# Editing a minibinder against a HEAT repeat protein

The target is a HEAT repeat domain-containing protein from Anabaena variabilis.

Target sequence: GTEAAIPGLLELLKDSESNVRSSAAFALVRIGTEAAIPGLLELLKDSESNVRSSAAFALGNIGTEAAIPGLLELLKDSESNVRSSAAFALVRIGTEAAIPGLLELLKDSESNVRSSAAFALG

Starting binder sequence: MSVLERASRYRNPRELMELMEEVPDEYGERIEEMAEGGESVEELKKELREFYRIMMRIWRRFQRALRRQ

Backbone model:
């Protein structure tokens, strides 16, 4: 069954190619398994921004409160897509802890981040 | 209606966000079926790359919709 596929997907979270790590993170959202959460949390600190964004999206869709500390850090990430993805993930989780960080994003230097923050708070 | 057809028709940022939340269900199930069927790691990666491309297309459309509201 689906349990047989999980170890292979978990290994792909550590693949050398960033697009593969990102895609594996997206695929693991459907499974929603606690087994994926540690690997996804590691990806919030990945060197590649597309991986950090994908991990944030995945963890937000899973809805795990375990992701909140890492996602709060990503609200200050150097890359605008990461800041936007973290904002959406935190709103999806539904934590009041995100509100101060989201309010700061309304003043972000990038217009897409300001729009994302407004959408997230609306 | 397929994911891509919905992506081309949806203009509301909320609808596009909901679509991005649904796409992993469709493609995740496909990936699980391929893995259960014994598909090679290379075949799984090929499908994962297509999945990534689709998610990025929807994400870019969502970002455009946000700029227009």
């Amino acid at each position: 069954g689906t349990e047989a596929a999980i170890p292979g997907l978990l290994e792909l979270l550590k693949d050398s190619e960033s697009n593969v790590r990102s895609s594996a993170a997206f695929a693991l959202v459907r499974i929603g398994t606690e087994a994926a959460i540690p690997g996804l949390l590691e990806l919030l600190k990945d060197s590649e921004s597309n991986v950090r964004s994908s991990a944030a999206f995945a963890l937000g869709n899973i809805g795990t409160e375990a992701a909140i500390p890492g996602l709060l850090e990503l609200l200050k990430d150097s890359e605008s897509n990461v800041r936007s993805s973290a904002a959406f993930a935190l709103v999806r989780i539904g934590t009041e802890a995100a509100i101060p960080g989201l309010l700061e994003l309304l003043k972000d230097s990038e217009s897409n981040v300001r729009s994302s923050a407004a959408f997230a708070l609306g | 209606m397929s994911v891509l057809e919905r992506a081309s028709r949806y203009r509301n940022p909320r609808e596009l966000m909901e679509l991005m939340e649904e796409v992993p269900d469709e493609y995740g199930e496909r990936i699980e079926e391929m893995a259960e069927g014994g598909e090679s790691v290379e075949e799984l990666k090929k499908e994962l790359r297509e999945f990534y491309r689709i998610m990025m297309r929807i994400w870019r459309r969502f970002q455009r919709a946000l700029r227009r509201q």

All structures and effects on binding below are a model's best estimates, and none has been measured.

## Step 1

Does predicted binding rise after E21L, in the binder's second helix?

Result: No, it stays flat. Binder Glu21 forms a salt bridge with target Arg92. Leucine gives up that pairing but lies against target Phe57, Asn61 and Arg92, so the added packing may offset the loss. The parent, meaning the best design so far, remains the starting sequence.

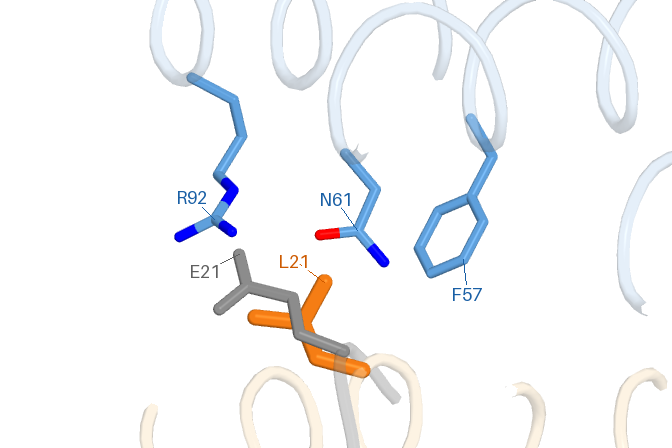
E21L beside target Phe57, Asn61 and Arg92, with the old side chain gray, the new one orange and target residues blue. Here and below, any dashes link polar atoms that lie close in one sampled model; a bond that most other predictions lack is treated as absent in the text.

## Step 2

Do E21T, A35V, L48K and Y52K together damage the predicted interface?

Result: Yes, binding likely suffers badly, and the variant cannot be placed reliably. In the parent's third helix, Leu48 rests against target Ser23, and Tyr52 against target Asn19 and Ser22. Burying lysines there could be costly, although the edits at 21 and 35 may also contribute. None is kept.

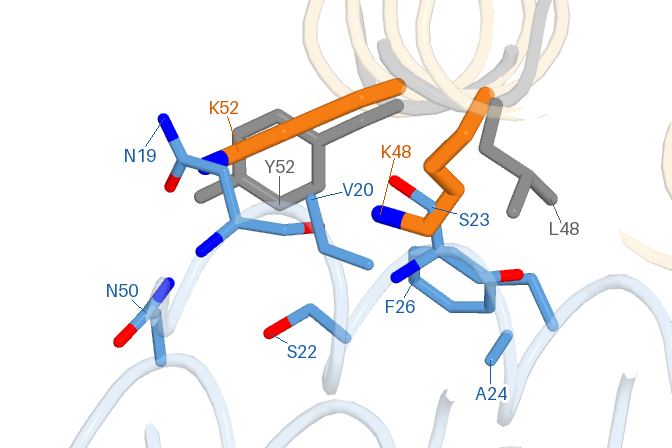
L48K and Y52K, overlaid on the parent's pose, near target Asn19, Ser22 and Ser23.

## Step 3

Does the variant with E21H, D25N, Y52N and L66Y improve predicted binding?

Result: No, it is a large regression, with no trustworthy pose. Asparagine lacks the broad ring that binder Tyr52 lays over target Asn19 and Ser22, while tyrosine at 66 may crowd target Ser115, Ser116 and Phe119. The four edits cannot be separated, and all are dropped.

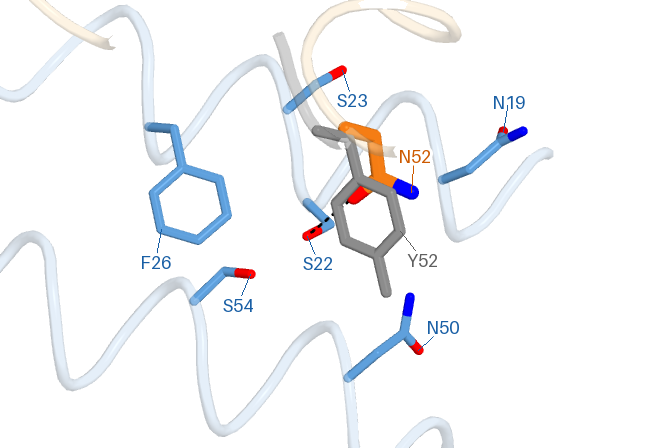
Y52N near target Asn19, Ser22 and Asn50.

## Step 4

Is binding predicted to rise after A35P, F51L, L66A and Q69M?

Result: No, it falls sharply, and the binder's position becomes uncertain. Proline could disrupt the second helix where binder Ala35 meets target Ala5. F51L removes a ring lying against target Phe26 and Ala27, and L66A shortens a side chain that reaches target Phe119. Any of these might be responsible, and the parent stands.

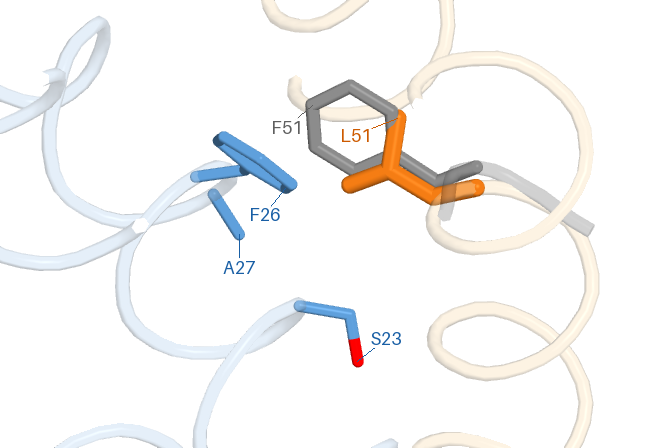
F51L beside target Ser23, Phe26 and Ala27.

## Step 5

Does L48T, in the third helix, harm the modelled interface?

Result: Yes, binding likely suffers severely, and this edit alone leaves no dependable pose. Binder Leu48 sits against target Ser23 and hydrogen-bonds to it through the backbone. Threonine has the same backbone atoms, but it is shorter, more polar and less comfortable in a helix. The site probably needs leucine's shape and nonpolar bulk, so leucine stays.

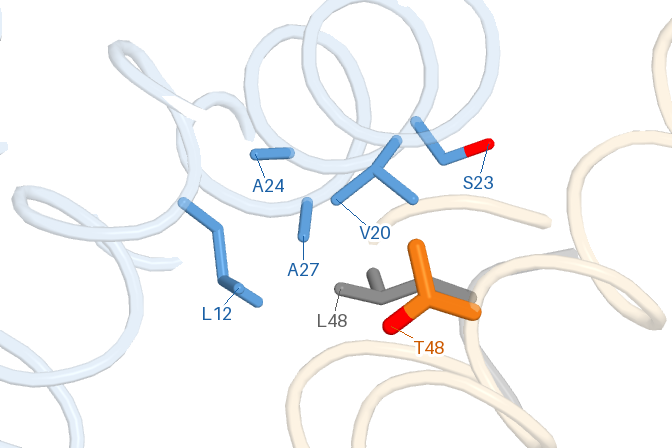
L48T among target Leu12, Val20, Ser23 and Ala24.

## Step 6

Does P24M, in the second helix, represent an improvement in predicted binding?

Result: Yes, a large one. Binder Pro24 touches target Val29, whereas methionine reaches target Phe26 and Phe57. A long, flexible, nonpolar chain suits these aromatic rings, and removing proline may also steady the helix.

Nearby, binder Met17 gains contact with target Phe57, binder Ile31 meets target Ala27, and binder Asp25 forms a salt bridge with target Arg30. Binder Glu21 loses its packing against target Arg92, and binder Met55 leaves target Phe57. This variant becomes the parent.

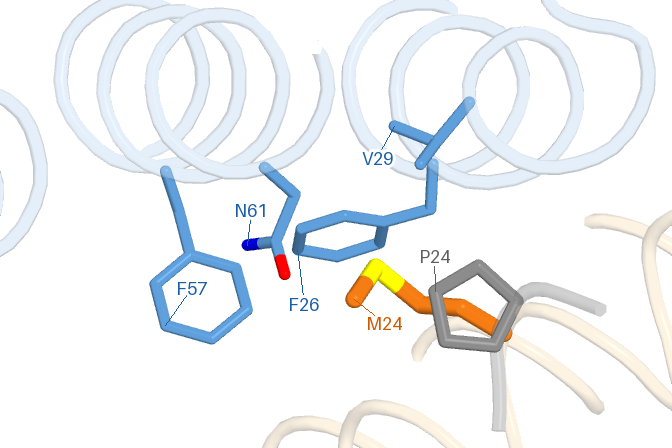
P24M with target Phe26, Val29 and Phe57.

## Step 7

Does predicted binding increase after L66V, near the end of the third helix?

Result: No, it is about level. Valine lets go of target Ser116 but still touches target Ser115 and Phe119, while small contacts come and go elsewhere. A shorter aliphatic side chain appears sufficient here. The edit is not carried forward.

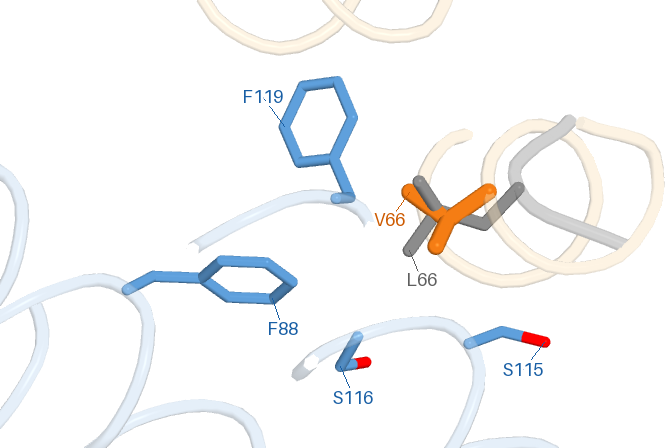
L66V beside target Ser115, Ser116 and Phe119.

## Step 8

Does I31V, in the binder's second helix, weaken the predicted interface?

Result: No, binding likely holds. Binder Ile31 contacts target Ala27, and valine contacts target Leu9 instead. Trading one nonpolar neighbour for another may explain the tolerance, even though binder Asp25 and Met56 lose some packing. The parent keeps isoleucine.

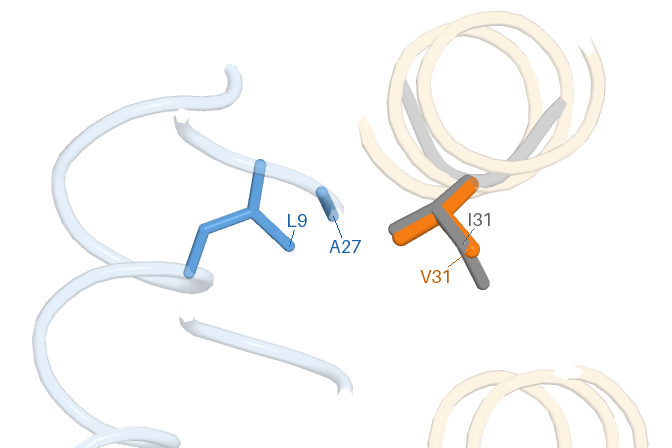
I31V with target Leu9 and Ala27.

## Step 9

Is the variant with S8R, M17L, D25E and F51M expected to bind better?

Result: No, neither better nor worse. Binder position 8 has no lasting contact with the target. Leucine at 17 keeps target Phe57 but loses Phe88, and glutamate at 25 preserves the salt bridge to target Arg30. Methionine at 51 covers target Ser23, Phe26 and Ala27 as phenylalanine does, suggesting that a ring is optional there. The parent is unchanged.

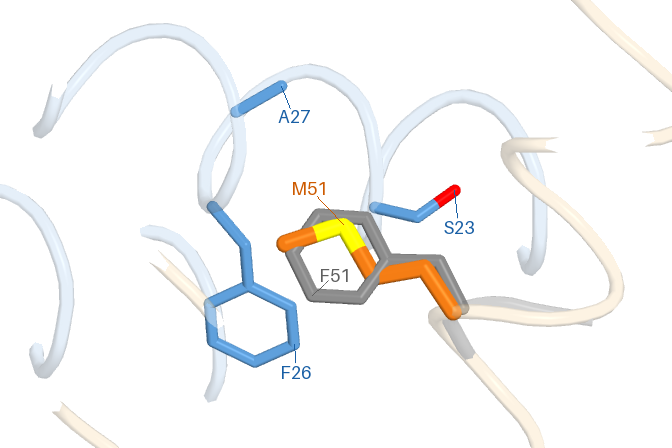
F51M against target Ser23, Phe26 and Ala27.

## Step 10

Does modelled binding rise after M17Y, E21L, Q63M and L66I?

Result: Yes, it rises. Binder Tyr17 retains target Phe57, trades Phe88 for Arg92 and hydrogen-bonds to target Asn61, a plausible fit for a ring with a polar tip. Binder Met63 settles against target Phe88, which glutamine only grazes. Binder Leu21 gives up the salt bridge to target Arg92, and binder Ile66 keeps leucine's partners.

The new contacts at 17 and 63 could explain the gain, but neither edit is tested alone. All four enter the new parent.

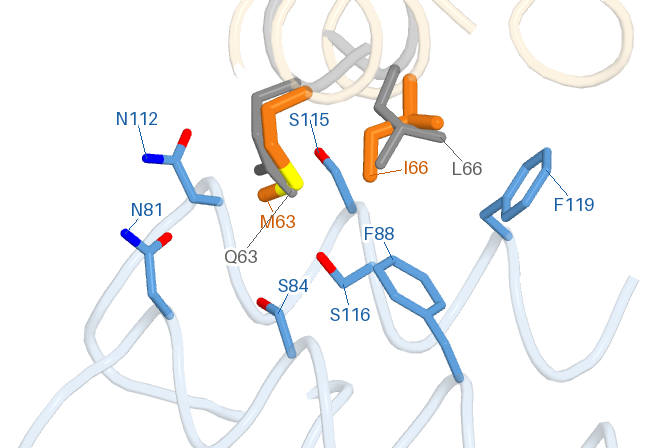
L66I and Q63M near target Phe88, Ser115, Ser116 and Phe119.

## Step 11

Does E29K, in the second helix, damage the predicted interface?

Result: No, binding likely holds. Binder Glu29 lies against target Arg30 without forming a salt bridge. Lysine keeps the contact but brings two positive charges close together. Solvent exposure may soften the repulsion, though the contacts do not establish this. Glutamate stays.

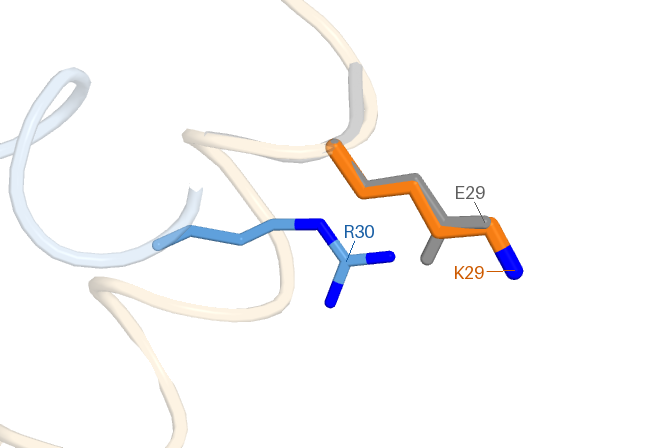
E29K next to target Arg30.

## Step 12

Do M24K, L48P, R49Q and R67F improve predicted binding?

Result: No, they bring a large regression and no credible pose. Lysine puts a charge where binder Met24 meets target Phe26, Val29 and Phe57, and proline interrupts the third helix at the sensitive position 48. The other edits remove the groups that form a salt bridge with target Glu17 and a hydrogen bond with target Asn112. The blame cannot be divided, and all are discarded.

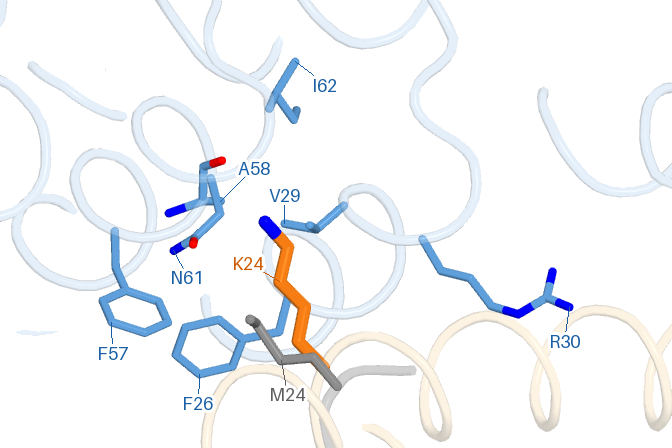
M24K, overlaid on the parent's pose, near target Phe26, Val29 and Phe57.

## Step 13

Is binding predicted to strengthen after I66V?

Result: No, it stays flat. As in step 7, valine loses target Ser116 while retaining Ser115 and Phe119. Reaching Ser116 therefore seems to matter little. Isoleucine remains in the parent.

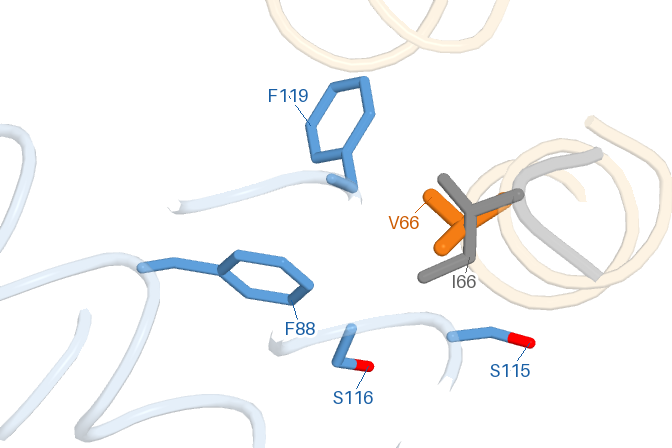
I66V beside target Ser115, Ser116 and Phe119.

## Step 14

Does R67E, at the end of the third helix, hurt the modelled interface?

Result: No, binding likely holds. Binder Arg67 touches and hydrogen-bonds to target Asn112. Glutamate also touches that residue and bonds to its backbone. With a neutral partner, the sign of the charge appears unimportant. The edit is not adopted.

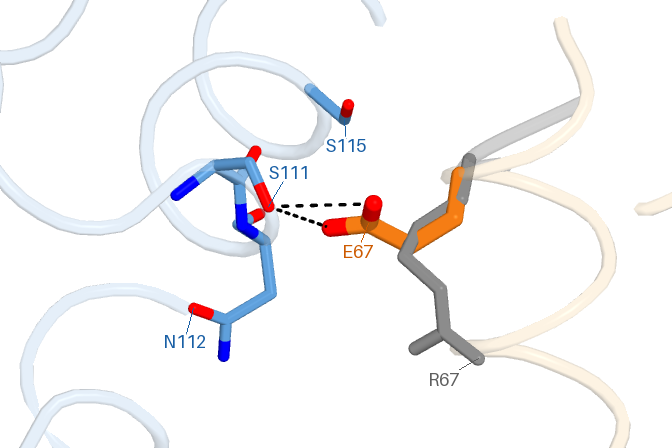
R67E near target Ser111, Asn112 and Ser115.

## Step 15

Does the variant with E32T, L48M, I66L and R67Q improve predicted binding?

Result: No, it is a regression. Binder Thr32 keeps target Thr2 but loses target Ile31 and the salt bridge to Arg30. Binder Met48 retains target Ser23 and adds Leu12 and Ala24. Binder Leu66 touches only target Phe119, and binder Gln67 hydrogen-bonds to target Ser111 instead of Asn112.

Elsewhere, binder Phe51 loses target Ser23 and Ala27, and binder Tyr17 loses its bond to target Asn61. These losses may outweigh the new contacts, but no single edit can be blamed. The parent stands.

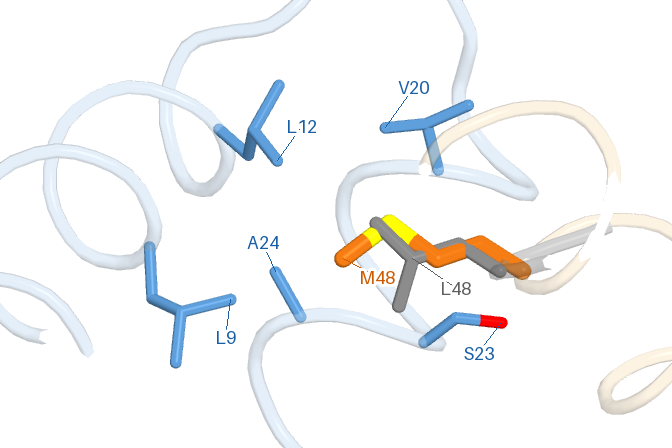
L48M among target Leu12, Ser23 and Ala24.

## Step 16

Does predicted binding go up after Y17E, L21I, E32Y and R67V?

Result: No, it is about the same. Binder Glu17 exchanges tyrosine's packing and hydrogen bond for a salt bridge with target Arg92, while binder Ile21 makes only light contact. Binder Tyr32 keeps target Ile31 and bonds to the backbone of target Thr2. Binder Val67 still touches target Asn112, without a hydrogen bond.

The salt bridges from binder positions 25 and 32 to target Arg30 disappear, so they seem dispensable in this combination. The parent is retained.

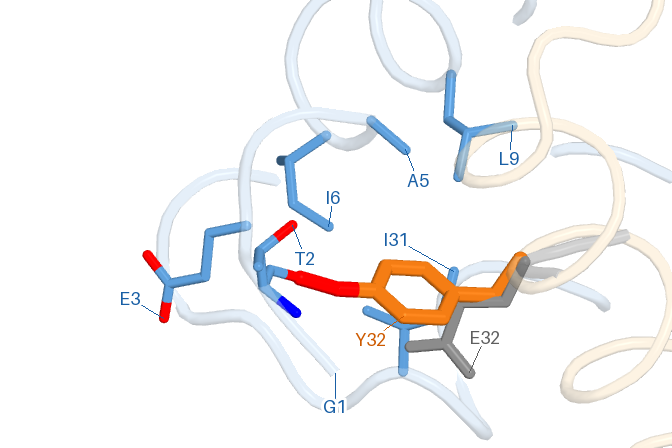
E32Y near target Thr2, Ala5 and Ile31.

## Step 17

Do G28P, I31M, I66W and R67L damage the predicted interface?

Result: Yes, binding likely suffers heavily, and the model finds no convincing placement. Proline may distort the second helix close to target Ala27 and Arg30, and tryptophan may be too large beside target Ser115, Ser116 and Phe119. The edits at 31 and 67 also alter interface residues, so the cause remains open. None is kept.

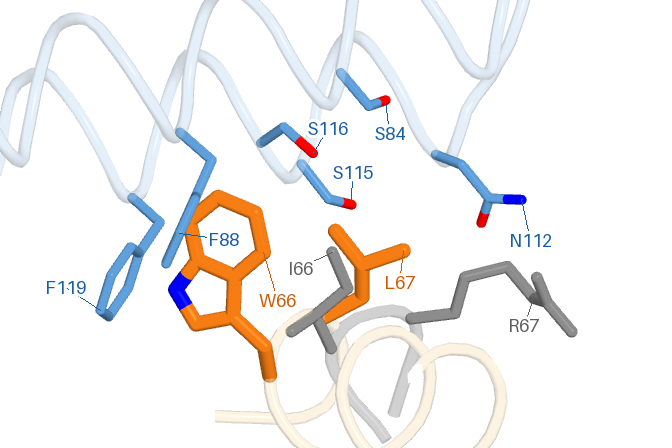
I66W and R67L near target Asn112, Ser115, Ser116 and Phe119.

## Step 18

Is E26V, in the second helix, an improvement in predicted binding?

Result: No, it is neither better nor worse. Neither glutamate nor valine makes sustained contact with the target from this position, which probably explains the lack of effect. The parent keeps glutamate.

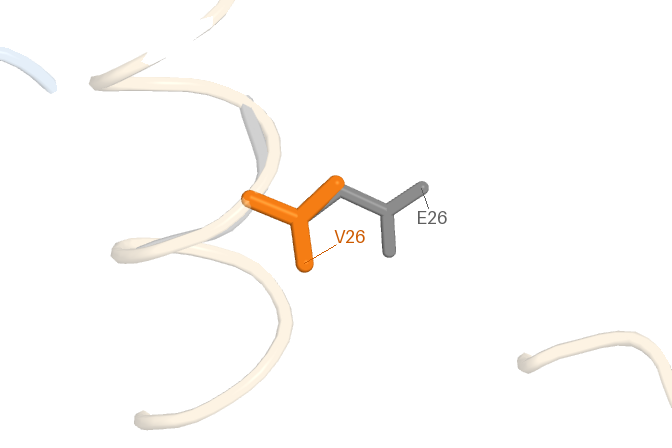
E26V, with no target residue close enough to be drawn.

## What the target wants from a binder

The best design is the parent from step 10, carrying M17Y, E21L, P24M, Q63M and L66I. It is predicted to bind far better than the starting design, with a confidently modelled interface.

Final binder sequence: MSVLERASRYRNPRELYELMLEVMDEYGERIEEMAEGGESVEELKKELREFYRIMMRIWRRFMRAIRRQ

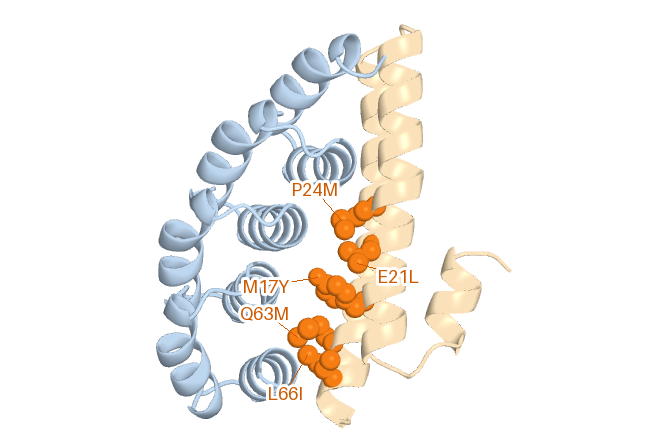
The final complex, with the target pale blue, the binder pale orange and side chains that differ from the start as orange spheres.

The predictions favor nonpolar coverage of target Phe26, Phe57, Phe88 and Phe119 by the binder's second and third helices. The clearest preferences are methionine at binder position 24, reaching target Phe26 and Phe57, and leucine at 48, against target Ser23. Binder position 51 appears to accept phenylalanine or methionine, 31 takes isoleucine or valine, and 66 takes leucine, isoleucine or valine. Binder Tyr17 and Met63 are favored as part of a group, while Tyr52 is worth keeping, although it is never edited alone.

Charge seems more negotiable: binder positions 29 and 67 tolerate reversal, and the salt bridge from 21 can be traded for packing. The predictions argue directly against threonine at 48. Less certainly, because these edits come in groups, they argue against new prolines in the binding helices, lysine at 24, 48 or 52, and alanine or large aromatic rings at 66.